Side-chain replacements in a minibinder for a Clostridium Mov34/MPN/PAD-1 family protein

The target is a Mov34/MPN/PAD-1 family protein from Clostridium, or possibly one domain of it.

Target sequence: MSITIDLENKKIKIEDSVINLMNSYKQVHEEDCEAGGILIGRENIDTGNVIIEYATEPCKKDKRERNYFHRKDKKHIEVYNNLYKKHNSIYAYIGEWHTHPEDYPTYSYIDINNWRRITRINSDKKKIYYHVIVGNKDLRIWEYNVKQIKRVY

Starting minibinder: QSVLLLRVDKDGRITPINEDSKNVTGIVKPYGDSIIAQLKQDGVSYAARHKATKEELKKRVVSIVLKDKTLTFTFDDGTTATSELSPQKDEDF

Predicted starting complex, target first:
């Protein structure tokens, strides 16, 4: 149920509650719109290990279409801020997730442009972010920074 | 109630200054918009994450002091910041 990715020098884990939440938004019906949110978890900066423990869900002010999701609602960040305060500041913004209507998802040019925008906000060029795209038969994960995008799952 | 005094080298590694800190290892480094401390003492792992200002991210942490759960970073210009240390889950790393 959870996903553990063993990379050469680090491990990435996604808790089963996060996987189940994201899968509950699969676009199994023709009229279903894309869903998405932010990923929240912990980072070990010595090993590079990451554990994704929470995901936010679509909110009222988000823009949702069959082939498009735009996270606009402040509630996503409010959820993160509340977790950060509640847990003595150990949680971090890890990245984002969204669904695609196809069975075997891949990122679009829109996704790449969004990832580039996210990496430019943070001055630390070594910061690594994660993105999950959920298709109807497959779930795929990329890591990215300012220089590269790499599929890791 | 003990106070842990730790030096932070240019690579972010800590070394103990006082007797009470002699069994503490770890790392203190900027990452993203934060300064992160990861410490280990007596087999237990702890972390603190300080959301840093742009000014703080330009500085280097040269030492930390831990009293109770409050962690104080001292920067190379003598300014300070605080965070709270929390234990990590066993399955984390």
């Amino acid at each position: 149920m959870s996903i553990t990715i063993d990379l050469e020098n680090k491990k990435i884990k996604i808790e089963d509650s996060v996987i189940n939440l994201m899968n509950s938004y699969k676009q199994v019906h023709e009229e279903d719109c894309e869903a998405g949110g932010i990923l929240i978890g912990r980072e070990n900066i010595d090993t590079g290990n990451v554990i994704i423990e929470y995901a936010t869900e679509p909110c009222k002010k988000d823009k949702r279409e069959r082939n498009y999701f735009h996270r606009k609602d402040k509630k996503h960040i409010e959820v993160y801020n509340n977790l950060y305060k509640k847990h003595n500041s150990i949680y971090a913004y890890i990245g984002e997730w969204h669904t695609h209507p196809e069975d075997y998802p891949t990122y679009s040019y829109i996704d790449i442009n969004n990832w580039r925008r996210i990496t430019r906000i943070n001055s630390d060029k070594k910061k690594i972010y994660y993105h999950v795209i959920v298709g109807n038969k497959d779930l795929r994960i990329w890591e990215y920074n300012v220089k590269q995008i790499k599929r890791v799952y | 109630q003990s106070v842990l005094l730790l030096r932070v080298d240019k690579d972010g590694r800590i070394t103990p200054i006082n007797e009470d800190s002699k069994n503490v290892t770890g790392i203190v480094k900027p990452y993203g918009d934060s300064i992160i401390a990861q410490l280990k003492q007596d087999g237990v792992s702890y972390a603190a994450r300080h959301k840093a200002t742009k000014e703080e991210l330009k500085k280097r942490v040269v030492s930390i002091v831990l009293k109770d759960k409050t962690l104080t970073f001292t920067f190379d210009d003598g300014t300070t910041a605080t965070s709270e240390l929390s234990p990590q889950k066993d399955e984390d790393f």

Every structure and binding outcome described here comes from computational prediction, and none has been measured.

1. What do E84→A, on a binder strand, and Q88→L, in the tail loop, do together? Result: they are predicted to impair binding. E84 rests against target N88, and binder Q88 hydrogen-bonds to target R42, a bond leucine's side chain cannot make. The variant has no reliable placement, and either replacement could be responsible. The starting sequence remains the working design.

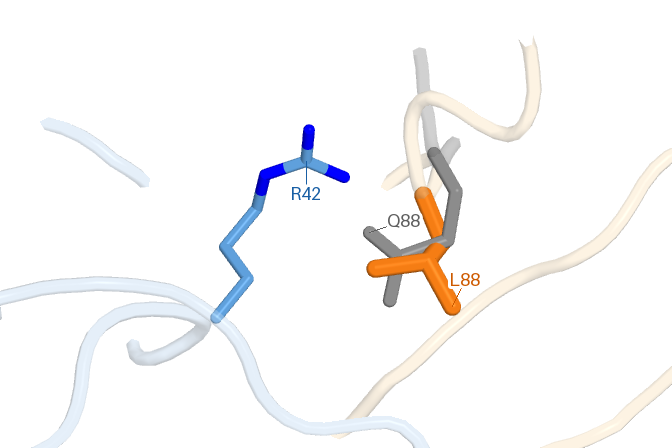
Q88→L beside target R42, with the old side chain gray, the new one orange and target residues blue. Only one of the repeated predictions is pictured each time, with dashes for its possible hydrogen bonds; a bond that most other predictions lack is treated as absent in the text.

2. How does the binder take strand replacement K29→Q with loop replacement S86→N? Result: it ranks far worse. Beforehand, K29 only grazes target I45, while S86 hydrogen-bonds to target N88. The longer asparagine may not fit that bond, but the variant's position is too uncertain to tell, and both replacements are dropped.

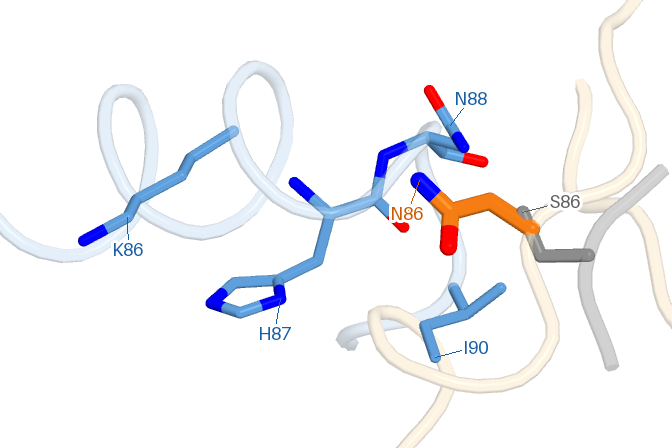
S86→N, overlaid on the earlier pose, with target K86, H87, N88 and I90.

3. What about F93→N, at the binder's last residue? Result: the modelled interaction gets much weaker. The phenylalanine ring lies against target E43, N44 and N49, and with asparagine no convincing complex forms. These polar neighbours seem better served by a broad nonpolar surface than by a small amide. F93 stays.

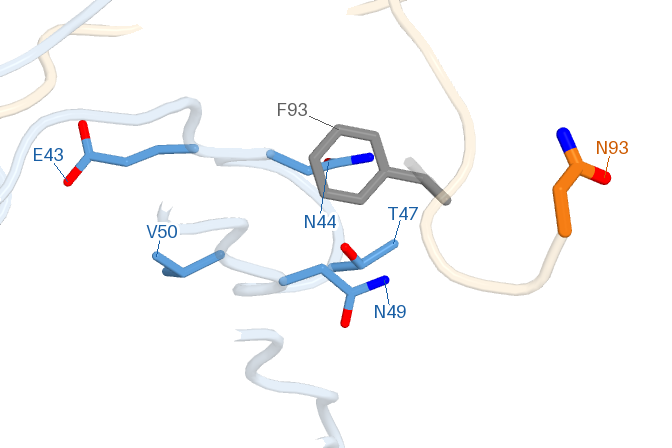
F93→N, overlaid on the earlier pose, with target E43, N44, T47, N49 and V50.

4. Does I14→V, in the binder's second strand, matter? Result: it is predicted to improve binding. Neither side chain keeps a steady contact with the target, so local contacts do not explain the gain. Elsewhere, binder S86 picks up a hydrogen bond to the backbone of target N88. V14 enters the working design.

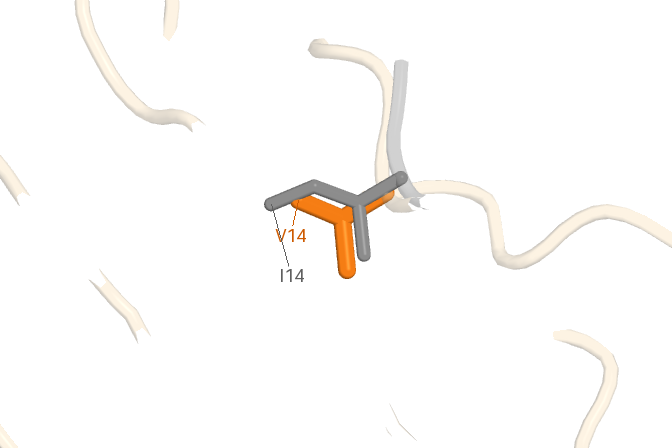
I14→V, with no target residue near enough to draw.

5. What happens when strand replacement A47→V accompanies F93→G? Result: the variant comes out far behind in the prediction, and is set aside. A47 only brushes target I90, whereas F93 covers target R42, E43 and N44. The new complex cannot be placed with confidence. Losing the ring is a plausible cause, given variant 3, though the bulkier valine may contribute.

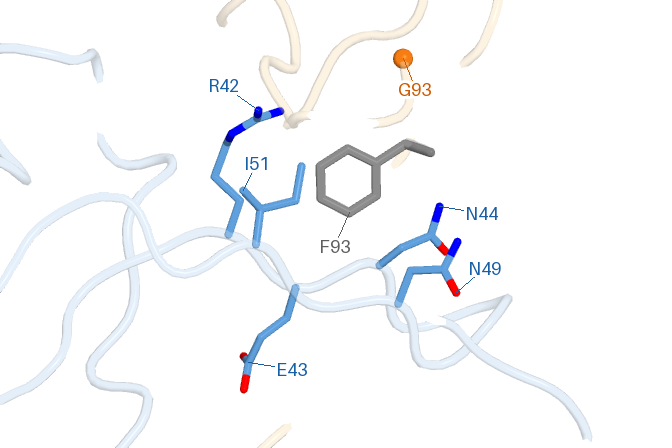
F93→G, overlaid on the earlier pose, with target R42, E43, N44, N49 and I51.

6. How does A48→S, in the same strand, fare with F93→M? Result: the pair ranks better. Serine, like alanine, just skims target S89. Methionine gives up the ring's packing for light contact with target T47 and N49, while binder K29 settles against target I45. These contacts do not clearly explain the gain, and neither replacement can be credited alone. Both join the working design.

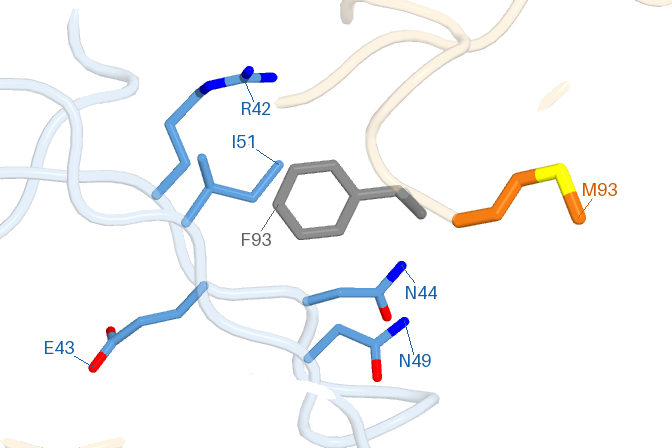
F93→M with target R42, E43, N44, N49 and I51.

7. What does K89→F do in the tail loop? Result: predicted binding is greatly impaired. The lysine hardly reaches target R42 and Y91, while the new ring presses against target R42, E43, N44 and I51, the patch that F93 favours. The binder shifts. It gains some contacts, but R13 loses its salt bridge to target D46, and I27 and K29 leave target I45. Local packing apparently costs the wider fit, so K89 stays.

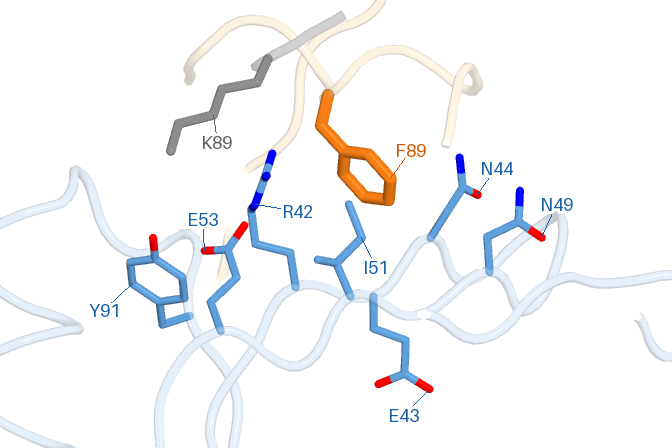
K89→F with target R42, E43, N44, N49, I51, E53 and Y91.

8. What follows from Q38→D, in the fourth strand, plus M93→F? Result: the ranking is essentially unchanged. Aspartate keeps glutamine's packing on target N44 and its hydrogen bond to the target I45 backbone, but loses the bond to N44. F93 again covers target R42, E43 and N44, and binder D92 pairs with target K13, while binder R49 and S86 each lose a bond to the target backbone. Gains and losses may cancel, and the working design stands.

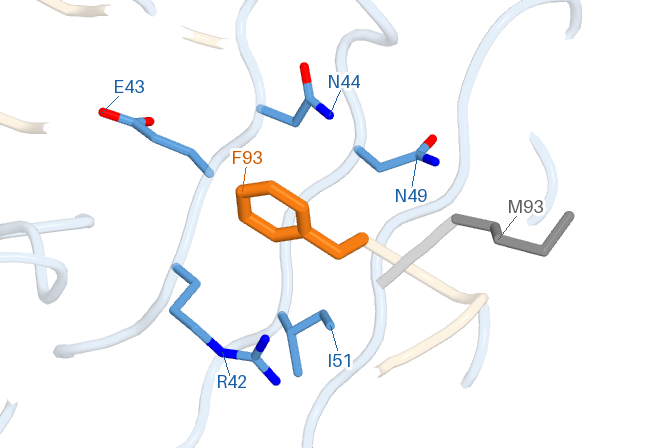
M93→F with target R42, E43, N44, N49 and I51.

9. How do the strand replacements Q38→L and R49→M fare? Result: the modelled interaction weakens sharply, with no dependable pose. Q38 hydrogen-bonds to target N44 and the I45 backbone. R49 forms a salt bridge with target E43 and lies against target Y84 and A92. Nonpolar side chains can supply neither those hydrogen bonds nor the charge, though the two effects cannot be separated. Neither is kept.

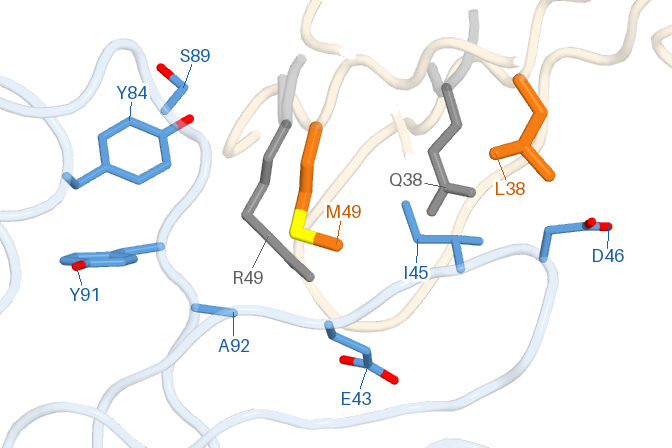
R49→M and Q38→L with target E43, I45, D46, Y84, S89, Y91 and A92.

10. And Q38→N together with M93→F? Result: this variant comes out far ahead in the prediction and becomes the working design. N38 keeps the packing on target N44 and the bond to the I45 backbone, though not the bond to N44. F93 spreads over target R42, E43, N44 and I51. Binder D90 and D92 engage target K13, and binder I27 reaches target D46. Only position 38 differs from variant 8, so asparagine outperforms aspartate here, perhaps because a neutral amide sits more comfortably near the target's acidic E43 and D46.

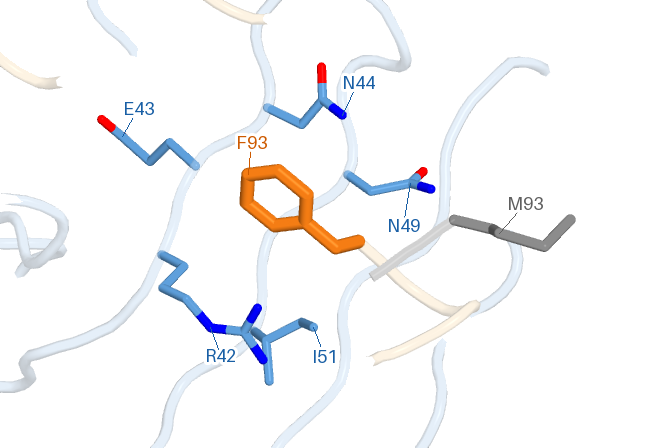
M93→F with target R42, E43, N44, N49 and I51.

11. What does N38→H do by itself? Result: it ranks much worse. Histidine still lies against target N44 and even hydrogen-bonds to it, but the bond to the target I45 backbone disappears. Binder D92 also lets go of target K13. The backbone bond looks like the more valuable one, and the ring may be the wrong shape to make it. N38 stays.

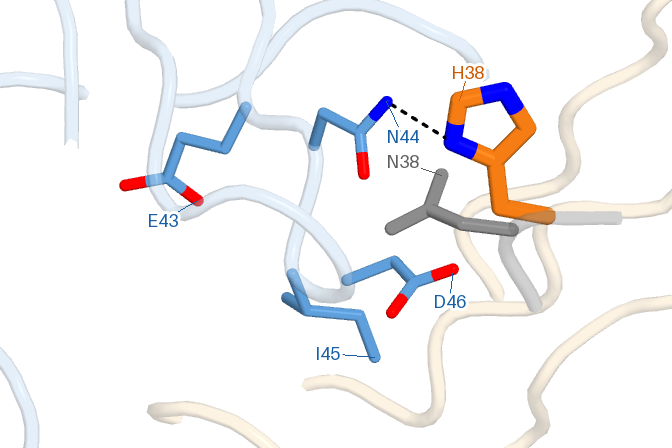
N38→H with target E43, N44, I45 and D46.

12. What is the effect of G32→H, in a binder loop? Result: it is predicted to impair binding severely. Glycine's backbone hydrogen-bonds to target D124, whereas histidine touches and bonds to target N122 instead. Binder Y31 loses its bond to the target I128 backbone, and binder K51 its bond to target Y80. The loop probably needs glycine's small size or flexibility, and G32 is retained.

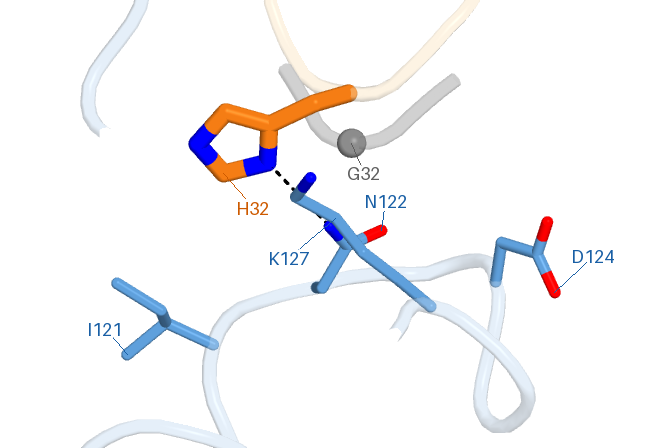
G32→H with target I121, N122, D124 and K127.

13. How does Q88→R fare in the tail? Result: it falls far behind in the prediction. A hydrogen bond to target R42 gives way to two positive charges side by side. Arginine does contact target N44, but binder I27 and K29 leave target I45, and binder D90 loses its salt bridge to target K13. Repulsion is a likely trigger, and Q88 stays.

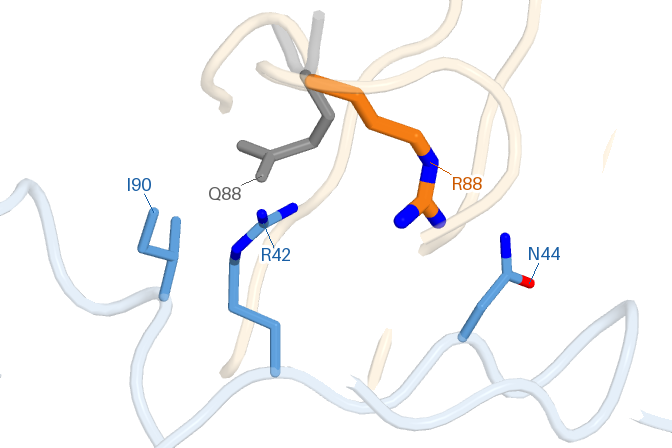
Q88→R with target R42, N44 and I90.

14. What about E84→L on its own? Result: predicted binding hardly changes, and the working design keeps E84. Leucine rests on target N88 just as glutamate does, so the charge seems dispensable. That hints at Q88→L as the trouble in variant 1, although alanine is smaller and is never tested alone.

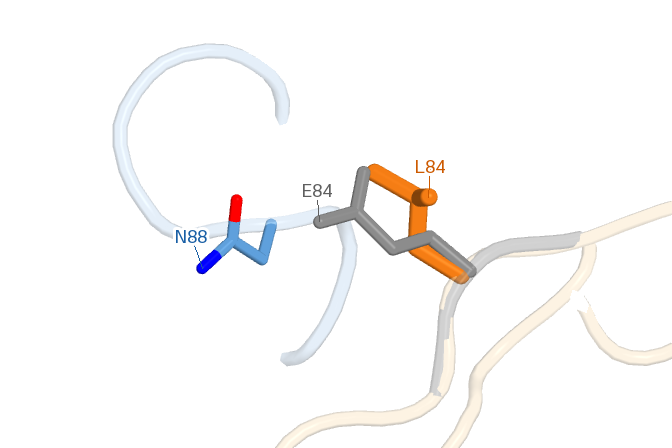
E84→L with target N88.

15. What comes of the strand replacements K29→P and R49→E? Result: the modelled interaction is far weaker, and the binder finds no trustworthy position. K29 lies on target I45, and proline can disrupt a strand. Glutamate at 49 might ease repulsion from target K127, but would put a negative charge where arginine pairs with target E43. Either could do the damage, and both are discarded.

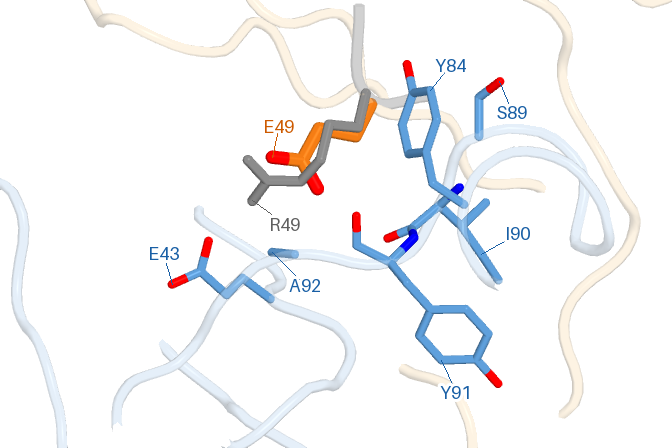
R49→E, overlaid on the earlier pose, with target E43, Y84, S89, I90, Y91 and A92.

16. What do two tyrosines, N38→Y and Q88→Y, bring? Result: the variant ranks far worse and is not adopted. The original amides hydrogen-bond to the target's I45 backbone and R42, respectively. Large rings may be unable to keep that geometry, but the predicted complex is too uncertain to show which is at fault.

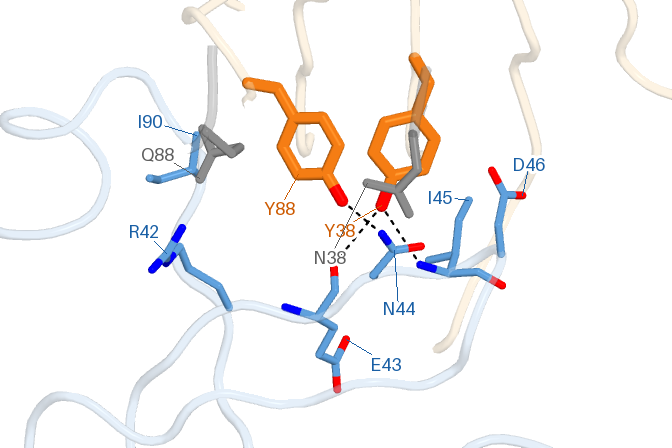
N38→Y and Q88→Y with target R42, E43, N44, I45, D46 and I90.

The best design overall is variant 10, which carries I14→V, Q38→N and A48→S, with F93 restored. It ranks far better than the start, and its interface is predicted with confidence.

Final sequence: QSVLLLRVDKDGRVTPINEDSKNVTGIVKPYGDSIIANLKQDGVSYASRHKATKEELKKRVVSIVLKDKTLTFTFDDGTTATSELSPQKDEDF

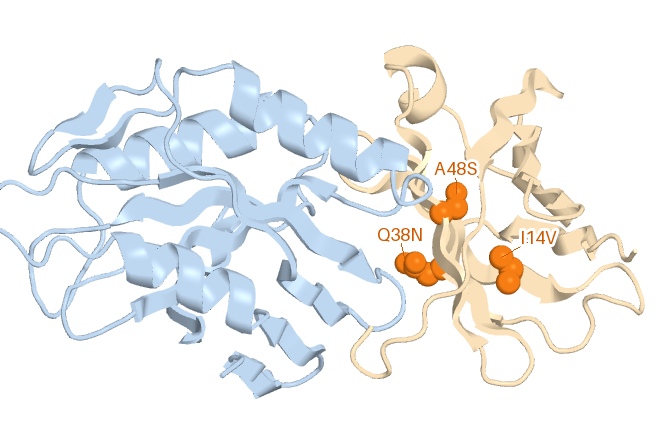
The final complex, with the target pale blue, the binder pale orange and side chains that differ from the start as orange spheres.

The predictions favor a binder that surrounds the target's R42 to D46 stretch. Binder I27, K29, Y31 and I36 offer nonpolar surface to target I45, while binder R13 pairs with target D46. Position 38 does best with a small neutral amide that bonds to the I45 backbone. On either side, G32 reaches target D124, and binder R49 and K51 lie along the helix bearing target Y80 and Y84. A positive charge at 49 appears to suit target E43, though that position is never changed alone.

In the tail, the models favor a neutral hydrogen-bonding partner for target R42 at 88, and the best design places acidic D90 and D92 by target K13. Position 93 suits a large nonpolar side chain, with phenylalanine in the best design and methionine tolerated. Position 84 accepts glutamate or leucine. The predictions argue against rings at 32, 38 or 89, a positive charge at 88 and a small residue at 93, and against any new contact that pulls the binder away from target I45.